Target, an HPt domain-containing protein from Rhodoblastus: MSLAHDEQNRSAPSCPIDLVHLSRQTMGDRALEHEVLALFERQASHIGGKLTTLETGADHVVRADLAHKLKGSARAVGAFAVAKAAENYEHSARAGLMRAMDSRQLQEALAEALGALRELNG

Starting antibody Fv, numbered sequentially along each chain: VH: EVQLVESGGGLVQPGGSLRLSCAASGFTFSSYIIHWVRQAPGKGLEWVASINPSNGITSYADSVKGRFTISADTSKNTAYLQMNSLRAEDTAVYYCARTNISRSRRRSTDRGLDYWGQGTLVTVSS VL: DIQMTQSPSSLSASVGDRVTITCRASQSDFSFLAWYQQKPGKAPKLLIYSATNLQSGVPSRFSGSRSGTDFTLTISSLQPEDFATYYCQQRSLNGIFTFGQGTKVEIK

The predicted pose of the binder on its target:
Amino acid sequence: MSLAHDEQNRSAPSCPIDLVHLSRQTMGDRALEHEVLALFERQASHIGGKLTTLETGADHVVRADLAHKLKGSARAVGAFAVAKAAENYEHSARAGLMRAMDSRQLQEALAEALGALRELNG
Amino acid sequence: EVQLVESGGGLVQPGGSLRLSCAASGFTFSSYIIHWVRQAPGKGLEWVASINPSNGITSYADSVKGRFTISADTSKNTAYLQMNSLRAEDTAVYYCARTNISRSRRRSTDRGLDYWGQGTLVTVSS
Amino acid sequence: DIQMTQSPSSLSASVGDRVTITCRASQSDFSFLAWYQQKPGKAPKLLIYSATNLQSGVPSRFSGSRSGTDFTLTISSLQPEDFATYYCQQRSLNGIFTFGQGTKVEIK
């Protein structure tokens, strides 16, 4: 059913961080959840910035490794849109490609997740 | 003062079952995650399972998933490990240990396993 | 699953020596690492939590450090009571706790 596929693909990201997932991973330890989110915020900001800088060069192995790290961290905290965008970015970078769509989608996912983190931590 | 006392260990045949108990005293039970950690004779430490008694959330090592069940009874300040379908490789001293659940951003969020019981021996042998 | 590579598996040292034990995590995400000491026939004892924090009652000659996924336990001046087996332990964000294989510190 093509409409069912389209509806699944059109799901708006209303919560870039899956808080149920995070609660399971921290066993409901609220203080640990806050620390983990703060750590992810710092790492995601750092990697996002480095990827932007490296995209002006040609260092595809370093870009792929950074995206791989971001993918793992994002999955751990429940930032699944970031994880998927990082996976796509990693795949292209390892193939020696710099796709504008992959870079744009990663930066958009990061911006949404980091914005949500400000609200959760505020 | 703080105590974690394990019991229920013993000799059991492969395929058998045992239930271990970890009786806690000297602290607020619901403020700690309770862990089971085992150590086979002459070997290192292996985490088995954990429970947060305040909300019932559990976690298990892959080696015991589907065979072991951790539970807690807050009215008795006791955690349990139900071990089913036991295998020879489950032979170990089983320790109960605790981790403080931080309630404040000023404290470190992961305090490690800060108190351990003395362990109970489980032997799985034909 | 996360794997902890602890090294060395054993070492021989004299009283007064500086001893260094390392653990490497297989992932560089939000690893919370602790160090434990265990003497034969006894339960483990927590030394260091969150990579660098000294547990109350533990002598100041013990310290922990981190560089990326590499974690180090240092004993600045080994004492007779420090001959034991040492374990690192990681708590990952997937609710899994993993111990290193252990390092036996023996008298030379």

The site covered the target's helical residues S23 to T26, the M27 to D29 loop, a helical face from A31 to Q43, and K69, S73, A76 and V77. Heavy CDR1 and CDR2 surrounded target M27, while light F30, F32 and L93 lay against a largely hydrophobic patch around target V36. All structures and outcomes here were model predictions, and none was tested experimentally.

## Trial 1: light 28

The first change was S to W at light position 28, in CDR1, where serine grazed target K69. Once it was introduced, the Fv was predicted to bind neither more nor less tightly, so the starting design remained the baseline. Tryptophan reached target Q43, K69 and S73, but covering these polar residues apparently offered little.

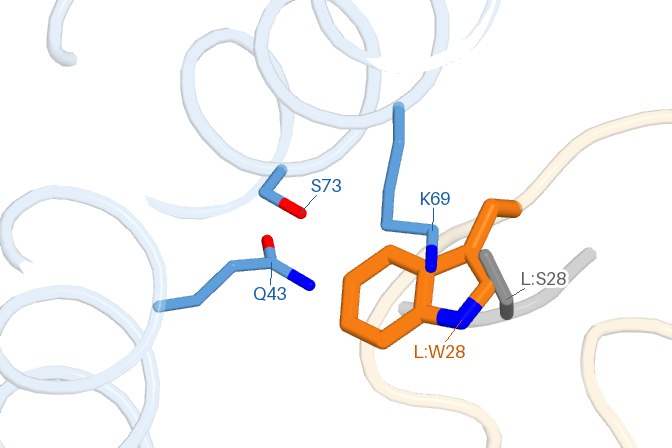
Light S to W at position 28, with the old side chain gray, the new one orange and target Q43, K69 and S73 blue. Only one of the repeated predictions is pictured each time, with dashes for its possible hydrogen bonds; a bond that most other predictions lack is treated as absent in the text.

## Trial 2: light 91

Light R91, in CDR3, hydrogen-bonded to the backbone of target T26 and touched target L32. Following a change to Y, predicted binding was essentially unaltered, and arginine stayed. Tyrosine bonded to target Q25's backbone instead, while heavy R111 took over the T26 bond and paired with target D29, possibly compensating.

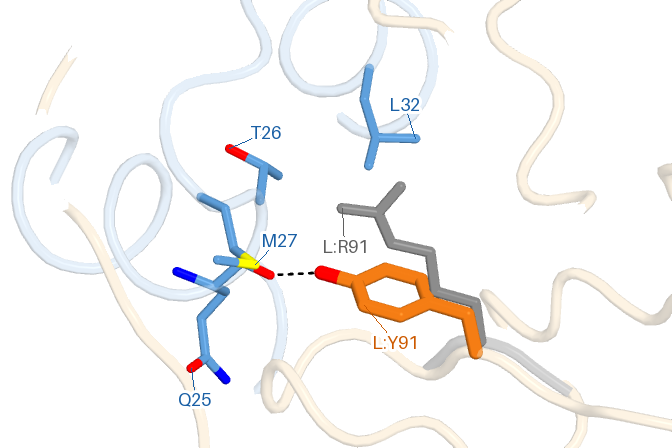
Light R to Y at position 91, with target Q25, T26, M27 and L32.

## Trial 3: heavy 33 and 55

This trial combined I to W at heavy position 33 with N to Y at heavy 55. Isoleucine had rested against target M27, and asparagine had bonded to its backbone. The pair sharply weakened predicted affinity and was dropped. No reliable pose emerged; one or both large rings may have crowded the methionine.

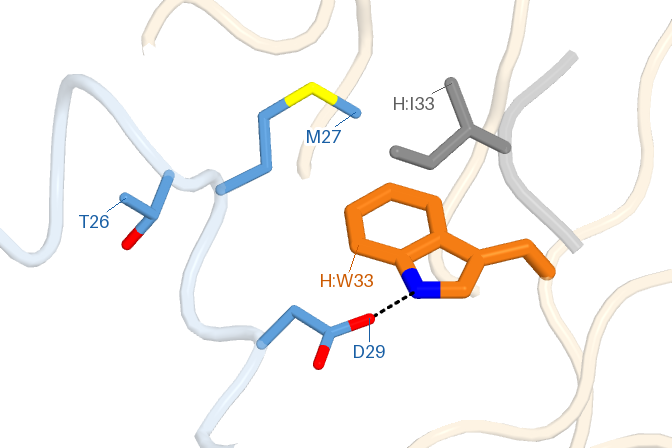
Heavy I to W at position 33, with target T26, M27 and D29.

## Trial 4: light 94

Next came N to P at light position 94, in CDR3, whose backbone had hydrogen-bonded to target Q25. This variant's predicted binding surpassed the baseline's, and it became the new baseline. Proline lay against Q25, and light F30 gained contact with target V36. The ring may have held the loop in a favorable shape.

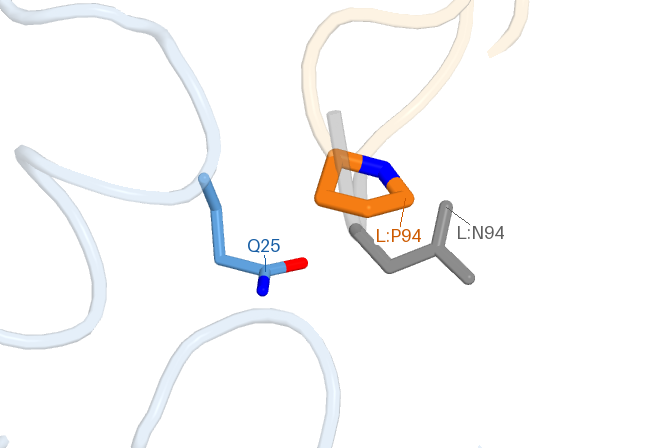
Light N to P at position 94, with target Q25.

## Trial 5: heavy 104 and 109

Heavy CDR3 received S to D at position 104, which had no lasting contact, and T to S at 109, which had touched target L32 and E35. With both introduced, the Fv became a tighter binder in the model, and both were carried forward. Heavy D104 stayed clear of the target and heavy S109 only brushed target A31 and E35, so contacts did not explain the gain.

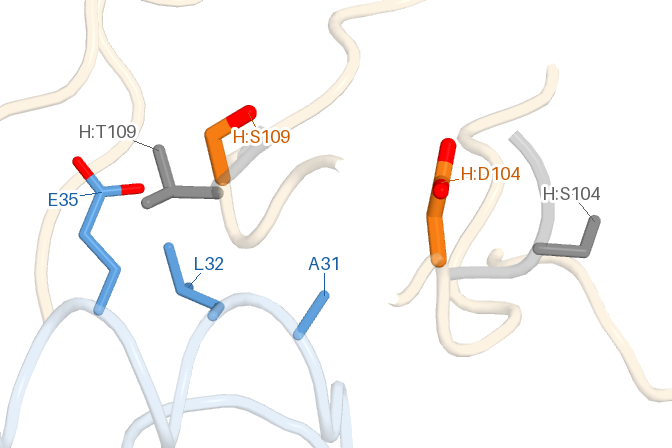
Heavy T to S at position 109 and S to D at 104, with target A31, L32 and E35.

## Trial 6: heavy 105

Heavy R105 had no persistent contact with the target. Following its change to P, computed binding was about the same, and the baseline stood. Proline made no lasting contact either, which probably explained the tolerance.

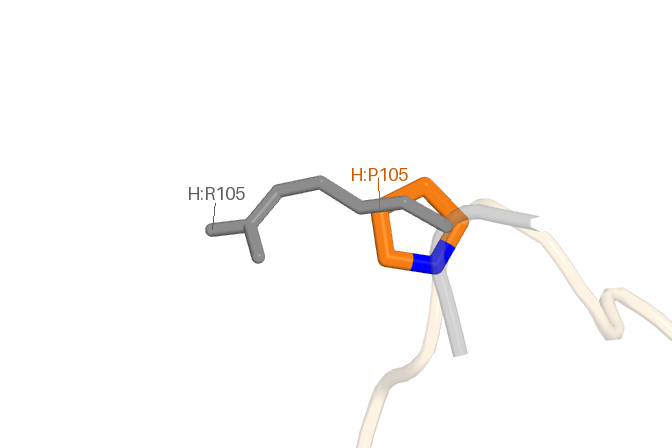
Heavy R to P at position 105, with no target residue close enough to draw.

## Trial 7: heavy 100 and light 95

The changes were N to K at heavy position 100, which grazed target D29, and G to P at light 95, which shared a backbone hydrogen bond with target Q25. Together they left predicted affinity roughly as it was, and neither was kept. Lysine formed no salt bridge with target D29. Proline, lacking a backbone NH, traded the bond for packing against target Q25 and M27.

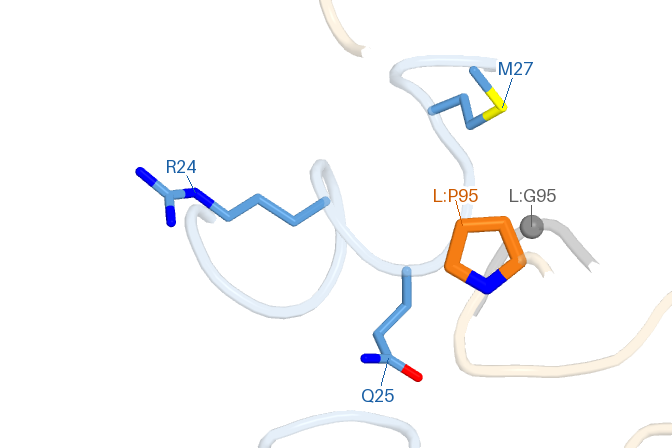
Light G to P at position 95, with target R24, Q25 and M27.

## Trial 8: heavy 101 and light 29

I to F at heavy position 101, which lay against target D29, accompanied D to N at light 29, which hydrogen-bonded to target Q43 and S73 and formed a salt bridge with target K69. Modelled binding trailed the baseline's, so both were discarded. Phenylalanine kept its contact, but the uncharged asparagine lost all three, and light R91 also let go of the target. Losing the charge was a plausible cause, though it was not tested alone.

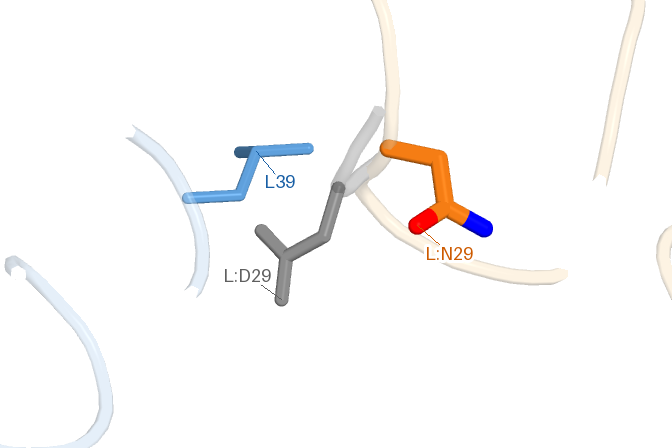
Light D to N at position 29, with target L39 and the old binder overlaid on the new pose.

## Trial 9: heavy 108 and light 94

S to K at heavy position 108, which skimmed target A31, H34 and E35, came with P back to N at light 94, which had rested on target Q25. Once these were introduced, the Fv became a much weaker binder in the model, and the baseline held. Lysine only grazed target E35, and asparagine only grazed Q25. Given trial 4, removing proline probably contributed.

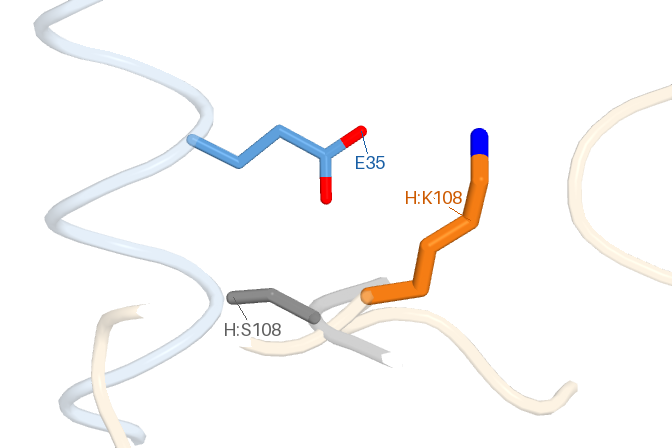
Heavy S to K at position 108, with target E35 and the old binder overlaid on the new pose.

## Trial 10: heavy 109 and light 30

This trial paired S to K at heavy position 109, which brushed target A31 and E35, with F to Y at light 30, which nestled among target V36, L39, F40, S73, A76 and V77. Following these changes, predicted binding was greatly reduced, and neither was retained. Lysine scarcely reached target E35. Tyrosine kept every contact and added a bond to target S73's backbone, so the contacts gave no clear explanation, although burying a hydroxyl can be costly.

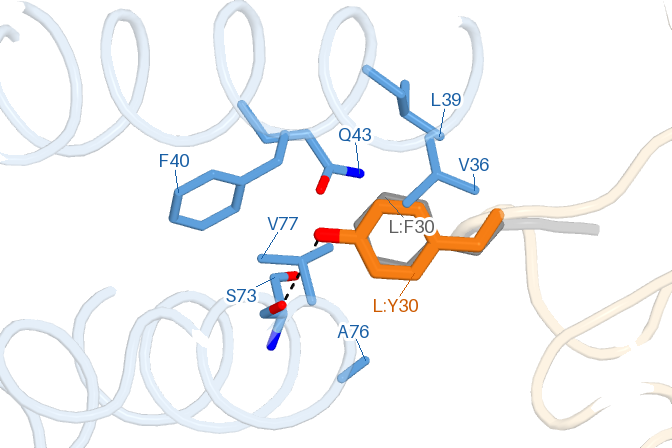
Light F to Y at position 30, with target V36, L39, F40, S73, A76 and V77.

## Trial 11: light 32 and 95

F to W at light position 32, which touched target L32, E35, V36 and L39, was combined with G to P at light 95, again replacing the glycine bonded to target Q25. The pair improved predicted affinity and entered the baseline. Tryptophan lost target L39 but hydrogen-bonded to target E35, as did the backbone of heavy S109. Proline met target Q25 and M27. The indole NH, which phenylalanine lacks, may have helped, but neither change was tried alone.

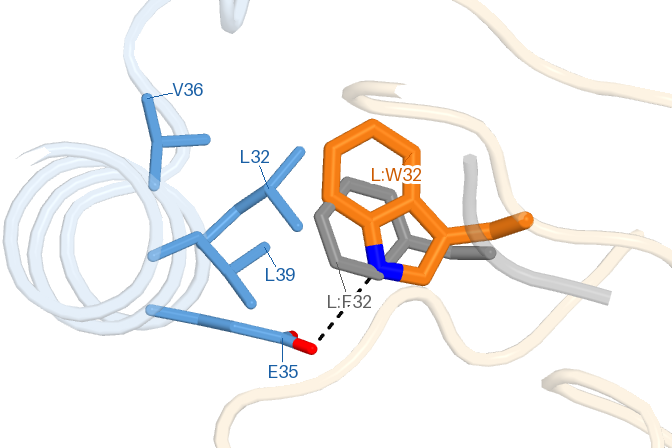
Light F to W at position 32, with target L32, E35, V36 and L39.

## Trial 12: heavy 59 and 100

The changes were S to D at heavy position 59 and N to E at heavy 100, which had grazed target M27 and D29, respectively. This variant's computed binding fell short of the baseline's, and it was set aside. Both contacts remained marginal. Added negative charge near the target's acidic D29 may have been unfavorable.

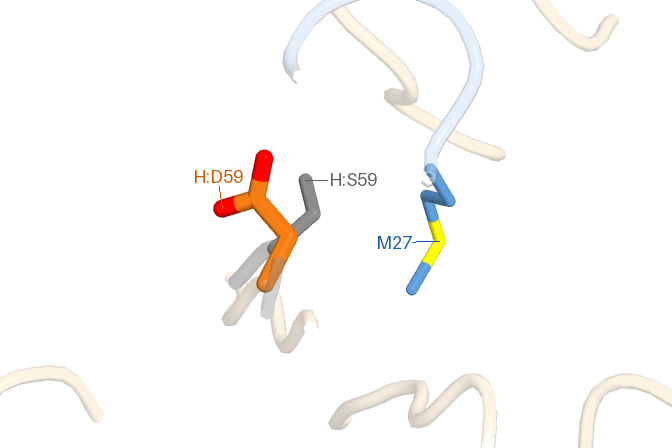
Heavy S to D at position 59, with target M27.

## Trial 13: light 30 and 93

F to W at light position 30, in the hydrophobic patch, came with L to G at light 93, which touched target Q25 and V36. With both introduced, the Fv was predicted to bind far more weakly, and they were dropped. Tryptophan retained only target L39, and glycine held no stable contact. An oversized ring, a missing side chain or both could have disrupted the packing.

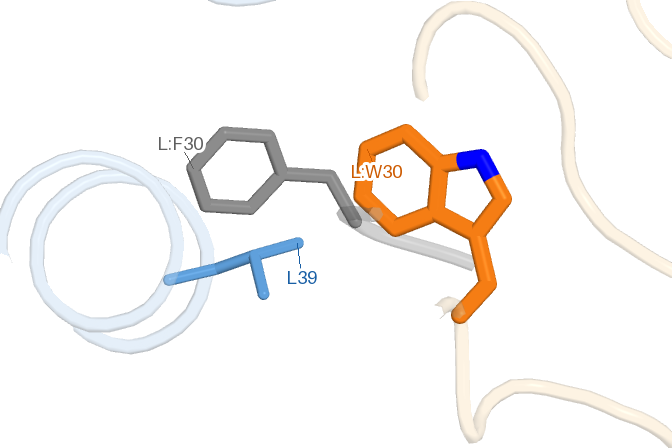
Light F to W at position 30, with target L39 and the old binder overlaid on the new pose.

## Trial 14: heavy 50 and 108

S to I at heavy position 50, against target M27, accompanied S to V at heavy 108, against target A31. Following these changes, modelled binding was reduced, so both serines stayed. Isoleucine still touched M27, but valine barely reached A31. The backbone bond from heavy S109 to target E35 and the salt bridge from light D29 to target K69 disappeared, suggesting that the branched side chains had shifted the fit.

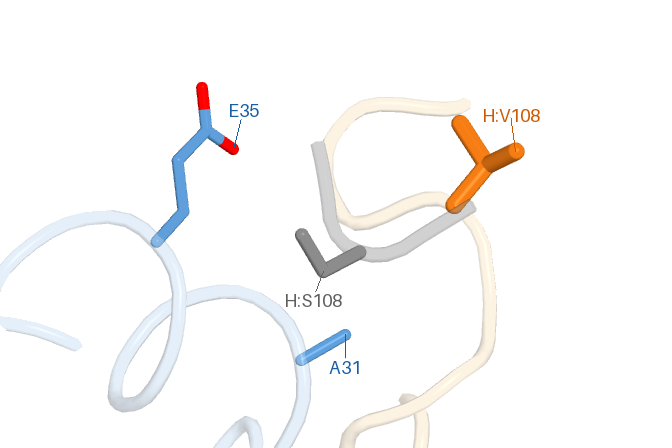
Heavy S to V at position 108, with target A31 and E35.

## Trial 15: light 93

L to A at light position 93 shortened the side chain touching target Q25 and V36. It greatly weakened predicted affinity, and leucine was kept. Alanine only skimmed target Q25 and A76, and light D29 lost its salt bridge. As with glycine in trial 13, the residue was probably too small to reach V36.

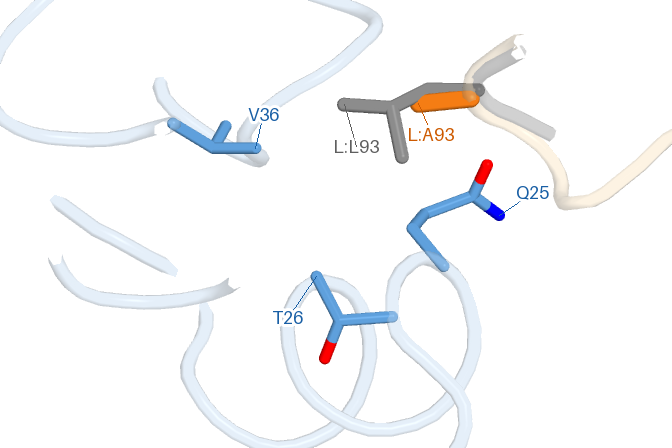
Light L to A at position 93, with target Q25, T26 and V36.

## Trial 16: light 97

Light F97, in CDR3, lay against target M27 and was changed to P. Predicted binding fell far behind the baseline's, and phenylalanine stayed. Proline had no lasting target contact, so it likely stripped cover from the methionine and may also have distorted the loop.

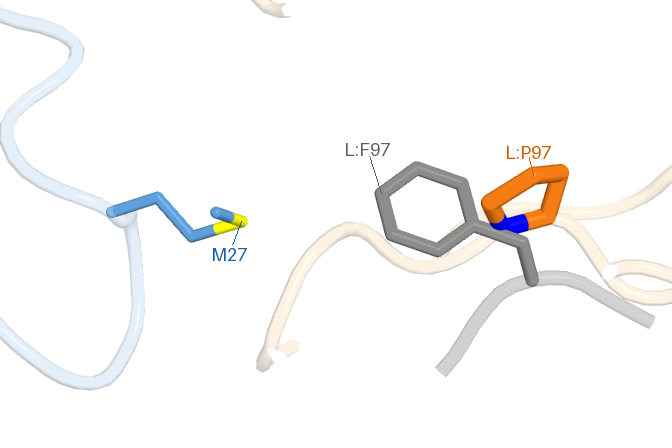
Light F to P at position 97, with target M27.

## The final design

The best design came from trial 11. It carried heavy D104 and S109 and light W32, P94 and P95, had a confidently modelled interface, and was predicted to bind far better than the start.

Final sequence: VH: EVQLVESGGGLVQPGGSLRLSCAASGFTFSSYIIHWVRQAPGKGLEWVASINPSNGITSYADSVKGRFTISADTSKNTAYLQMNSLRAEDTAVYYCARTNISRDRRRSSDRGLDYWGQGTLVTVSS VL: DIQMTQSPSSLSASVGDRVTITCRASQSDFSWLAWYQQKPGKAPKLLIYSATNLQSGVPSRFSGSRSGTDFTLTISSLQPEDFATYYCQQRSLPPIFTFGQGTKVEIK

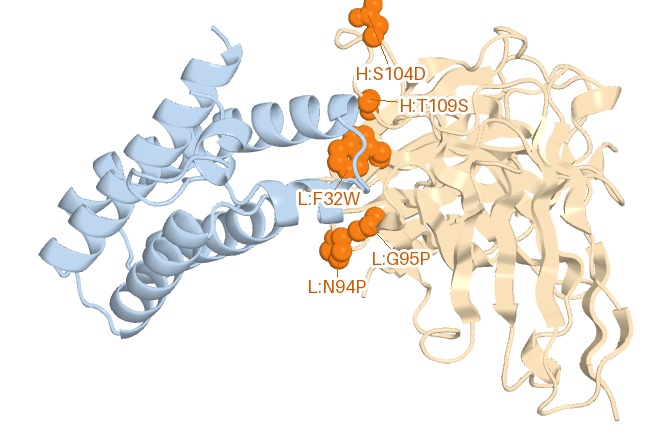
The final complex, with the target pale blue, the binder pale orange and the changed side chains as orange spheres.

The predictions favored two hydrophobic anchors. Light F30 and L93 covered the patch around target V36, with phenylalanine preferred at 30 and a side chain of leucine's size at 93. Target M27 was enclosed by heavy I33, S50 and I57 and light P95 and F97, while heavy N52 bonded to its backbone. Around these anchors, the favored design placed an acid at light 29 facing target K69, hydrogen-bonding groups at light 32 and heavy 109 facing target E35, and proline at light 94.

The clearest things to avoid were shrinking light L93 and replacing light F97 with proline. Paired changes also argued, less directly, against extra bulk around target M27, larger rings at light 30, lysine at heavy 108 or 109, and acids at heavy 59 and 100.